The binder covers a surface of loops and strands on a META domain-containing protein from Aliiroseovarius sp., where aromatic side chains and prolines lie among acidic residues. The binder is a 122-residue nanobody with three binding loops, CDR1 to CDR3. All structures and binding outcomes described here come from computation, not measurement.

Target sequence: MKYSNNIVAVFFLPLALAACTPDESLTAFVPPGSTWTLIEMNGEPVRFDTTLTFPEPGRIEGQAVCNRYSAAQTAPYPWFDAEDFVATKMACDGLADEQAYFDTLASIAFSEVSGPSLALSGESGEELIFALQ

Starting nanobody: QVQLVESGGGLVQAGASLRLSCAASGSIDDTGKAFFGWYRQAPGKQRELVAAISLRNGFRNYADSVKGRFTISRDRAKNMVYLQMNSLKPEDTAVYYCNFVQAGKGSYRQSWGQGTQVTVSS

Modelled complex:
Amino acid sequence: MKYSNNIVAVFFLPLALAACTPDESLTAFVPPGSTWTLIEMNGEPVRFDTTLTFPEPGRIEGQAVCNRYSAAQTAPYPWFDAEDFVATKMACDGLADEQAYFDTLASIAFSEVSGPSLALSGESGEELIFALQ
Amino acid sequence: QVQLVESGGGLVQAGASLRLSCAASGSIDDTGKAFFGWYRQAPGKQRELVAAISLRNGFRNYADSVKGRFTISRDRAKNMVYLQMNSLKPEDTAVYYCNFVQAGKGSYRQSWGQGTQVTVSS
């Protein structure tokens, strides 16, 4: 039985570590596929249904009172910055609560994940508290 | 591009204090959306946020595990960022990294320092 010697050259690309850019956005710090339910806005409990999800790196999505929404969120954790906001254009009872949520979300600058709790806060004291669904 | 150099790490006993320094150089826009931060990474663990300071208004954010013990501060005139670490615990043992994040056109730009080792013995 003849045995051939094969030399496999392993090329170490030092740039391979630099070319690996792990997701540093909030998406990487929440459970994959998780849904978060809004429970407080600006210090007050909410009685309307609003969700936040993290479908992929650099994106947020959810269902607000009347509309589904999405935005870019590429800021690295713990920074938070919702940009390029898009929502459907349905009207329903509670549209004012939805607009208050969207306005607050647009003002957020920081995020903090602590187990089943997600806090978003702005530099002027704006606050959204979510619970893991 | 911002360059960051950390200093001030070392070996200390539990209960001691250390002050880390981060010298920053390069273009920094204090009016924009930007942060300095301190991260740490212990062996076999993910890098975690310790503290961050907003350049725009100086708002500071801390990990729960360090609240009340650690303080981030900035000297804008010297382009220095500090982490005062008091009441150190063995769990604080890690490589500490200075970080800068700034909004740019279409993305965020990040800079990292080389890291400084902090070792807290029991």

Residues are numbered sequentially along each chain, not by an antibody scheme. At the start, binder Phe35, Phe59 and Asn61 gather around target Phe110, while binder Ser54, Arg56 and Asn57 engage target Glu123. Binder Lys33 pairs with target Asp81 and Glu83, and binder Tyr108 lies along the target loop containing Pro76. Each mutant is made from, and compared with, the best design so far, called the parent sequence.

## Mutant 1: F35P, F59S

With F35P and F59S, the predicted interface is worse than that of the parent sequence, which is retained. Binder Phe35 in CDR1 and Phe59 in CDR2 both rest on target Phe110, and Phe35 also meets target Trp79. The mutant cannot be placed reliably on the target, but removing both rings probably costs hydrophobic packing, and proline may distort the backbone.

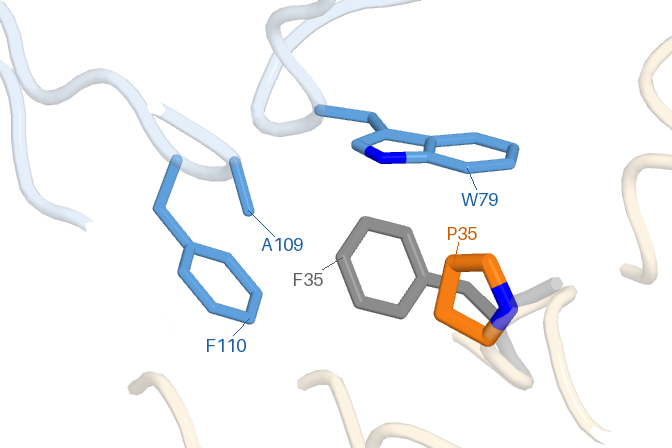
F35P, overlaid on the parent's pose, with the old side chain gray, the new one orange, and target Trp79, Ala109 and Phe110 blue. Each close-up shows one of several predicted models, with close polar atoms joined by dashes; only those that persist from model to model count as bonds in the text.

## Mutant 2: F59S, N61D

Adding F59S and N61D should make predicted binding weaker, so neither is kept. Both original CDR2 residues contact target Phe110. No dependable model of the new complex emerges, though serine offers little packing surface and aspartate would bring negative charge to an already acidic site.

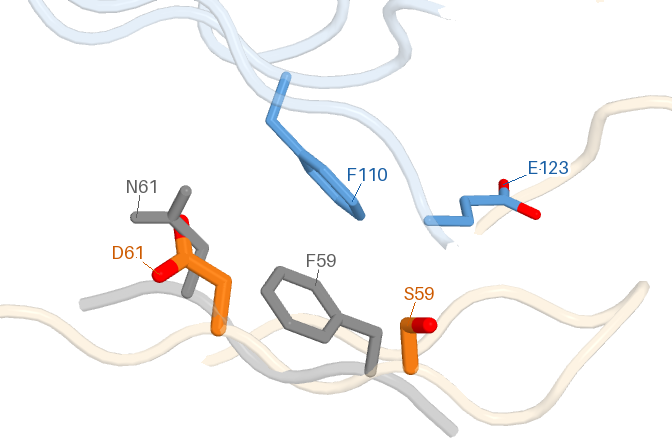
F59S and N61D with target Phe110 and Glu123.

## Mutant 3: S54L, R56D, F59Y, Q102L

S54L, R56D, F59Y and Q102L are predicted to weaken binding and are discarded. In the parent sequence, Ser54 hydrogen-bonds to target Glu123 and Arg56 forms a salt bridge with it. Leucine cannot make that hydrogen bond, and aspartate would repel the glutamate. Tyrosine adds a hydroxyl to the ring facing target Phe110, while binder Gln102 in CDR3 has no regular partner. The mutant's placement is uncertain, so lost polar pairing is only a plausible cause.

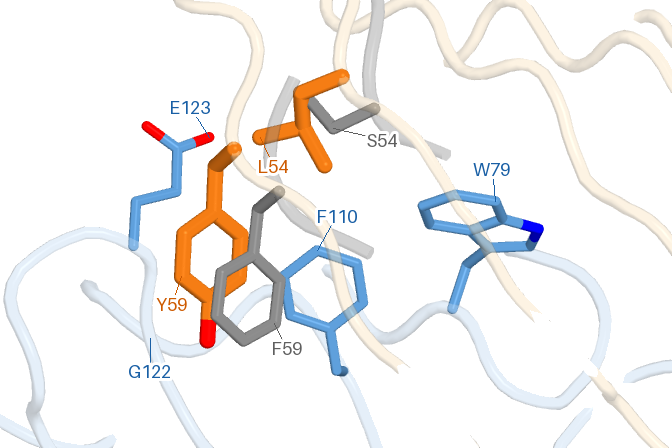
F59Y and S54L with target Trp79, Phe110, Gly122 and Glu123.

## Mutant 4: K105S, S107G

The modelled interface with K105S and S107G is better than the parent's, and both mutations are carried forward. Neither CDR3 position holds a consistent contact with the target before or after, so the contacts do not explain the gain.

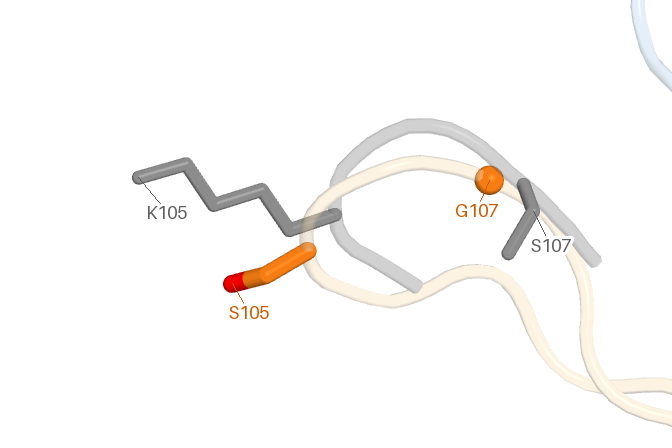
S107G and K105S, with the old binder overlaid on the new pose and no target residue near enough to draw.

## Mutant 5: R56L, Y108P

Introducing R56L and Y108P is expected to make binding much weaker, and the parent sequence stands. Leucine cannot replace the salt bridge from binder Arg56 to target Glu123. In CDR3, Tyr108 lies against target Ala75 and Pro76 and hydrogen-bonds to target Asp81, and proline lacks both its aromatic ring and its hydroxyl. The mutant has no well-defined binding position, perhaps because two separate anchors go at once.

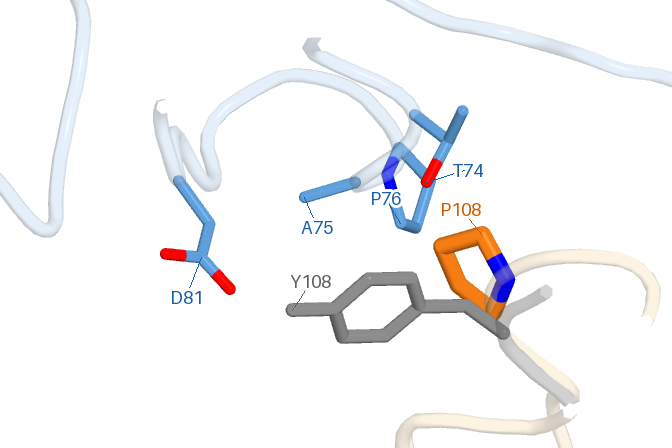
Y108P, overlaid on the parent's pose, with target Thr74, Ala75, Pro76 and Asp81.

## Mutant 6: N57S, G106R

Computation predicts that N57S and G106R weaken binding, so both are dropped. Binder Asn57 touches and hydrogen-bonds to target Glu123, whereas Gly106 in CDR3 has no lasting contact. A shorter serine might fit less well, or losing glycine might restrict the loop, but the new complex is too uncertain to tell.

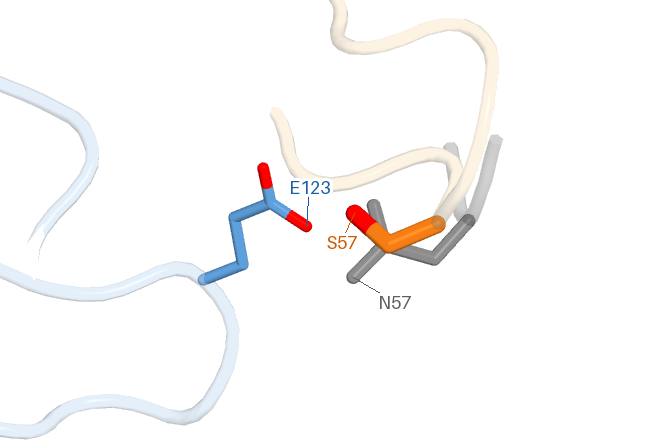
N57S, overlaid on the parent's pose, with target Glu123.

## Mutant 7: S54N, N57F

S54N and N57F give a far worse predicted interface than the parent sequence and are not kept. Binder Ser54 and Asn57 both sit against target Glu123 and hydrogen-bond to it. Although the mutant's contacts cannot be assigned, larger side chains may crowd the glutamate, and a phenyl ring offers it no hydrogen bond.

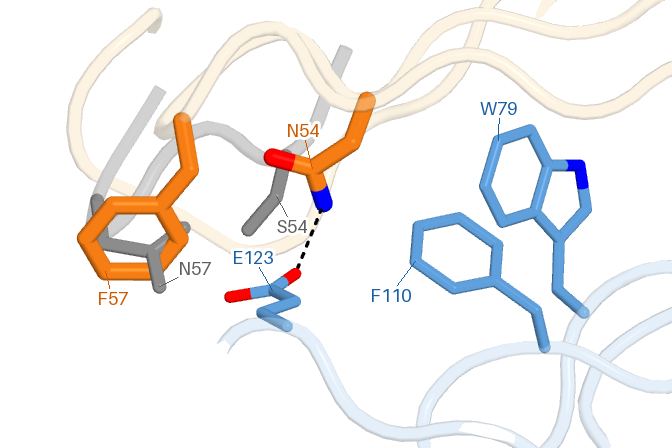
S54N and N57F with target Trp79, Phe110 and Glu123.

## Mutant 8: F35M, R56M, N57Y, Y108W

Adding F35M, R56M, N57Y and Y108W is expected to loosen binding, so the parent sequence remains. The original residues span the site: binder Phe35 meets target Trp79, binder Arg56 and Asn57 hold target Glu123, and binder Tyr108 contacts target Ala75, Pro76 and Asp81. Losing the arginine's charge may contribute, but four mutations and no trustworthy structure leave the cause open.

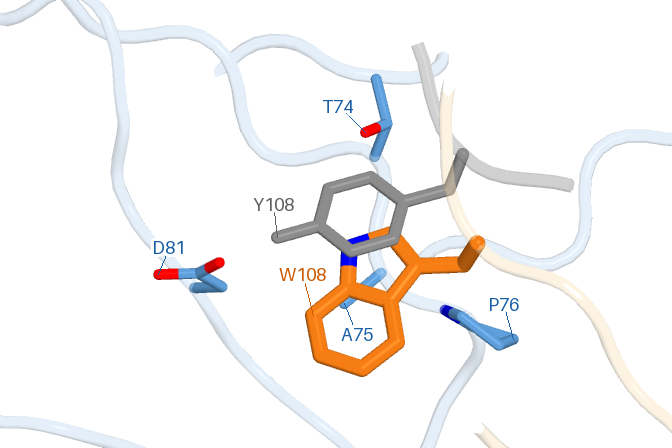
Y108W with target Thr74, Ala75, Pro76 and Asp81.

## Mutant 9: A103F, G104L

A103F and G104L are predicted to strengthen binding greatly, and this mutant becomes the parent sequence. Neither original CDR3 residue has a stable contact. Now binder Phe103 nestles against target Ala75, Trp79 and Asp81, while binder Leu104 grazes target Glu83. New aromatic packing is a likely explanation, although the two mutations are not tested separately.

The surroundings also adjust. Binder Lys33 gives up its salt bridge to target Glu83, but reaches target Ala109 and hydrogen-bonds to the target backbone at Phe80 and Ile108. Binder Val101 leaves target Pro76, and binder Tyr108 loses its hydrogen bond to target Asp81.

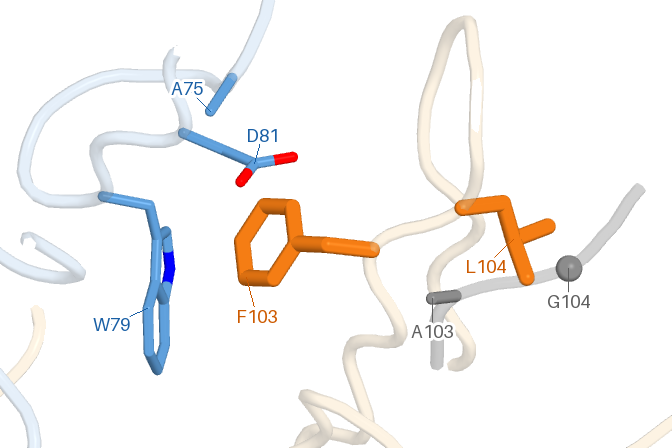
A103F and G104L, with the old binder overlaid on the new pose, beside target Ala75, Trp79 and Asp81.

## Mutant 10: N57T, V101M, Q102K, G106N

With N57T, V101M, Q102K and G106N, the computed interface improves on the parent's, and all four are carried forward. Binder Thr57 preserves a hydrogen bond to the backbone of target Glu123 and adds packing against that residue. In CDR3, the longer Met101 spans target Pro76 and Trp79, where valine reaches only Trp79. Binder position 102 still has no steady partner, and position 106 still only brushes target Glu83.

Elsewhere, binder Lys67 gains a salt bridge to target Glu112, and binder Phe59 reaches target Gly122. Binder Lys33 moves a hydrogen bond from the backbone of target Phe80 to that of Ala106 and sheds some packing. Fuller surface coverage may explain the gain, but no single mutation can be credited.

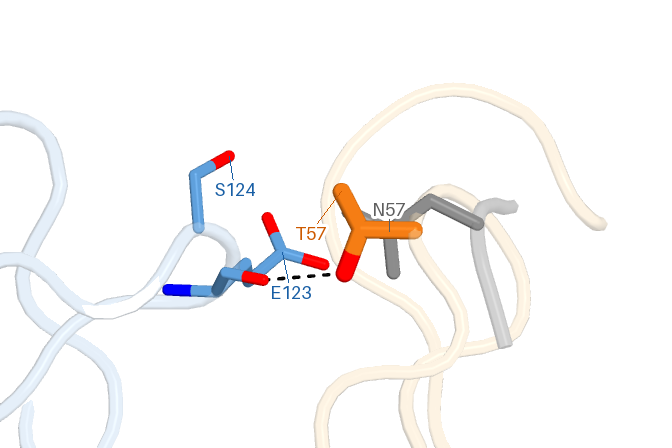
N57T with target Glu123 and Ser124.

## Mutant 11: K33H, N61F

Introducing K33H and N61F should make little difference to predicted binding, and the parent sequence is kept. In CDR1, histidine loses lysine's salt bridge to target Asp81 and its hydrogen bonds to the target backbone at Ala106 and Ile108, but bonds to target Glu123. In CDR2, Phe61 keeps contact with target Phe110 and extends to target Pro78. Gains and losses may cancel.

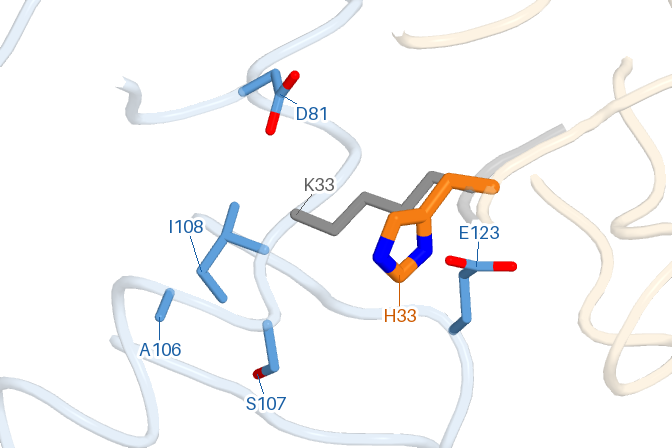
K33H with target Asp81, Ala106, Ser107, Ile108 and Glu123.

## Mutant 12: L104I, Y108W

L104I and Y108W are predicted to weaken binding sharply and are discarded. Binder Ile104 loses leucine's faint contacts with target Asp81 and Glu83. Binder Trp108 stays on target Ala75 and Pro76 but exchanges target Thr74 for Asp81. Farther away, binder Phe59 leaves target Gly122 and Gly125, and the salt bridge from binder Lys67 to target Glu112 breaks. These distant losses suggest that even conservative substitutions can shift how the nanobody sits.

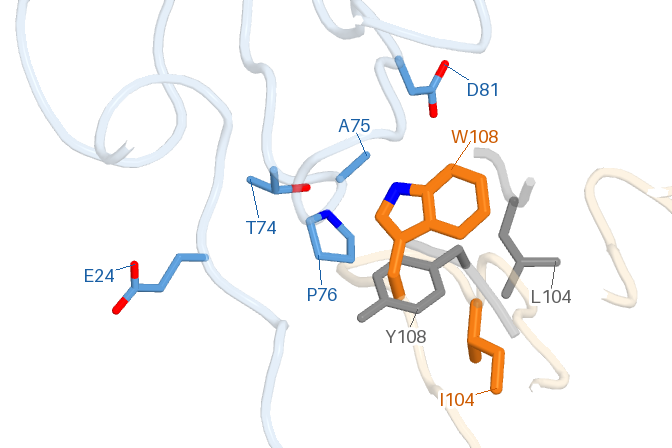
Y108W and L104I with target Glu24, Thr74, Ala75, Pro76 and Asp81.

## Mutant 13: T57K, M101V, G107R, Y108T

The predicted interface with T57K, M101V, G107R and Y108T is far worse than that of the parent sequence, which stays. Binder Val101 no longer reaches target Pro76, and binder Thr108 touches only Pro76 of the three target residues that tyrosine covers. Binder Arg107 loses glycine's backbone hydrogen bond to target Glu83, and binder Lys57 bonds to target Ser124 instead of the Glu123 backbone. New hydrogen bonds from binder Asn106 apparently cannot offset the thinner packing and a broken salt bridge to target Glu112.

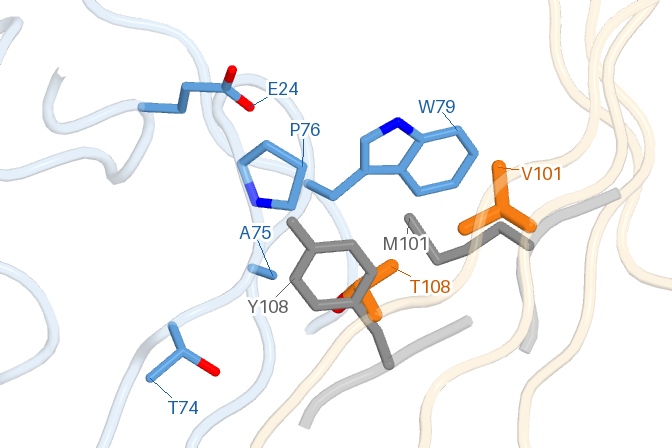
Y108T and M101V with target Glu24, Thr74, Ala75, Pro76 and Trp79.

## Mutant 14: T57S, F103I

Adding T57S and F103I is expected to make binding much weaker, so neither is retained. Binder Ser57 still hydrogen-bonds to target Glu123 but loses threonine's packing. Binder Ile103 keeps target Trp79 and Asp81 while losing Phe80 and Ala109, and binder Lys33 loses its bonds to the target backbone. A branched aliphatic side chain may fill this space less well than a flat ring.

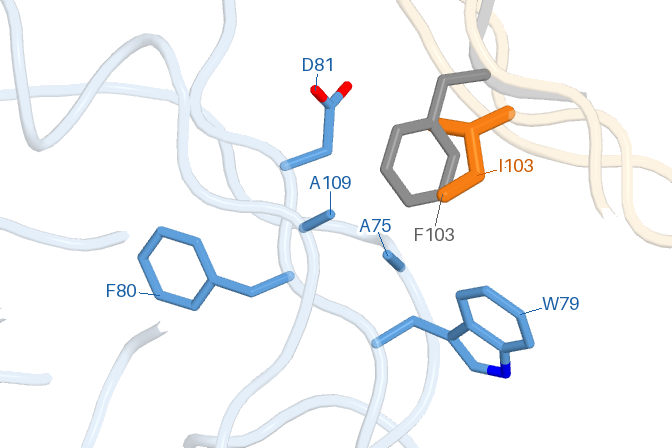
F103I with target Ala75, Trp79, Phe80, Asp81 and Ala109.

## Mutant 15: F36L, N106R

F36L and N106R are predicted to leave binding about the same, and the parent sequence is unchanged. Position 36 in CDR1 has no persistent target contact in either form. Binder Arg106 forms a salt bridge with target Asp84, where asparagine only skims target Glu83, and binder Phe103 trades target Phe80 for Ala75. A peripheral salt bridge may add little because water already solvates both charges well.

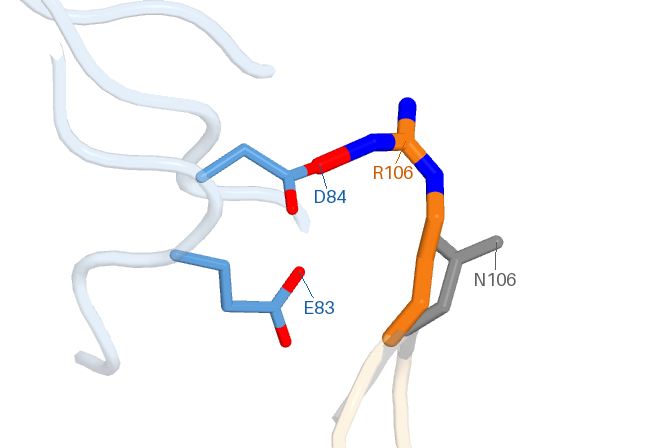
N106R with target Glu83 and Asp84.

## Mutant 16: A52N, R56T, G107R, Y108H

A52N, R56T, G107R and Y108H yield a much poorer computed interface than the parent's and are dropped. Ala52 in CDR2 fits against target Trp79 and Phe110, where a larger, polar asparagine is probably unwelcome. The other mutations remove the charge paired with target Glu123 and alter the residues that contact target Glu83 and Thr74 to Pro76. With no reliable bound structure, these effects cannot be separated.

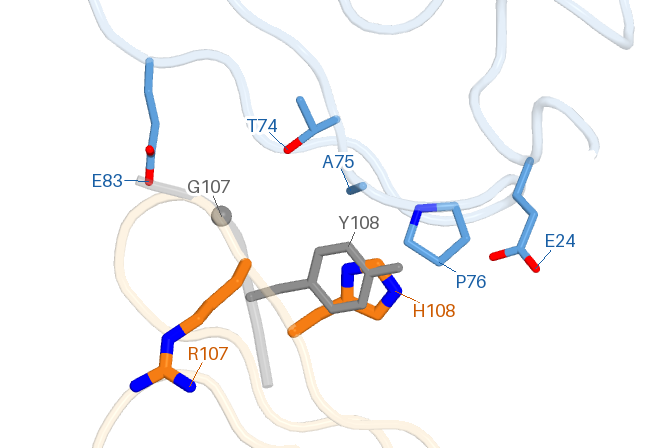
Y108H and G107R with target Glu24, Thr74, Ala75, Pro76 and Glu83.

## Mutant 17: A34P, F59L, N106S, Y108H

Introducing A34P, F59L, N106S and Y108H should make modelled binding weaker, so the parent sequence stands. Binder Leu59 touches target Glu123 and Ser124 but loses the ring's contacts with target Phe110, Gly122 and Gly125. Binder His108 retains target Thr74 while losing Ala75 and Pro76. Position 34 in CDR1 still has no regular contact, and binder Ser106 makes only glancing ones. Reduced packing at binder positions 59 and 108 is a plausible cause, together with a lost salt bridge to target Glu112.

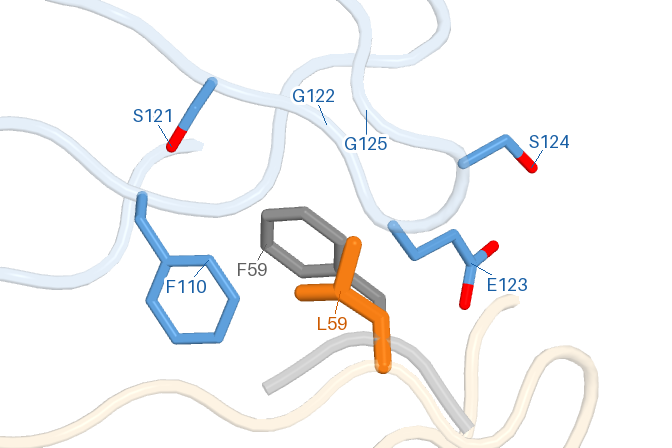
F59L with target Phe110, Ser121, Gly122, Glu123, Ser124 and Gly125.

## Mutant 18: F35L, F103D

F35L and F103D are predicted to weaken binding greatly and are not kept. Binder Phe35 and Phe103 both press against target Trp79 and Ala109. The mutant's orientation is unresolved, but leucine offers less surface, and aspartate would place a negative charge among hydrophobic groups and beside target Asp81.

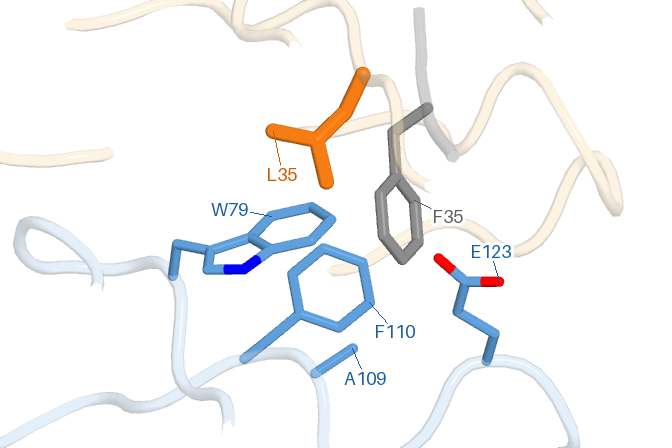
F35L with target Trp79, Ala109, Phe110 and Glu123.

## What the target favors

Mutant 10 is the best design overall and is predicted to bind far better than the starting nanobody. It carries N57T, V101M, Q102K, A103F, G104L, K105S, G106N and S107G.

Final sequence: QVQLVESGGGLVQAGASLRLSCAASGSIDDTGKAFFGWYRQAPGKQRELVAAISLRTGFRNYADSVKGRFTISRDRAKNMVYLQMNSLKPEDTAVYYCNFMKFLSNGYRQSWGQGTQVTVSS

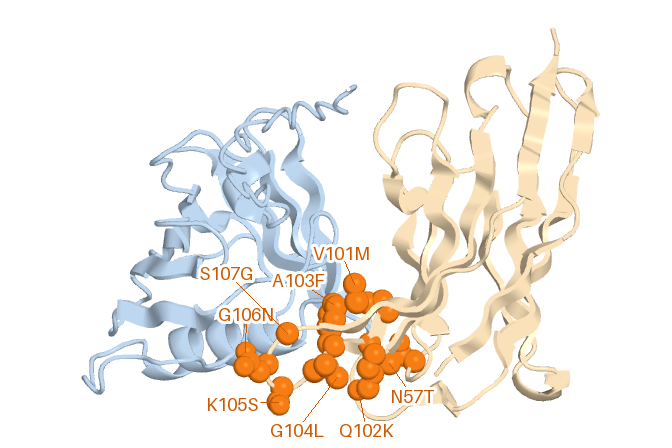
The whole final complex, with the target pale blue, the binder pale orange, and side chains that differ from the start as orange spheres.

Because every mutant combines mutations, preferences at single positions are inferences. The predictions favor hydrophobic cover over target Trp79, Phe110 and their neighbors: phenylalanine at binder positions 35, 59 and 103, a small alanine at 52, and methionine at 101. They also favor binder Tyr108 along target Thr74 to Pro76.

Around this core, the predictions favor partners for the target's acids. Target Glu123 is suited by arginine at binder position 56 and small hydrogen-bonding side chains at 54 and 57. Binder Lys67 pairs with target Glu112, the backbone of binder Gly107 bonds to target Glu83, and binder Lys33 pairs with target Asp81, although position 33, like 106, appears to allow alternatives.

The predictions disfavor designs that replace the contacting aromatic rings, even with similar side chains, remove binder Arg56, put bulky residues at binder positions 54 and 57, or bring additional negative charge to this acidic surface.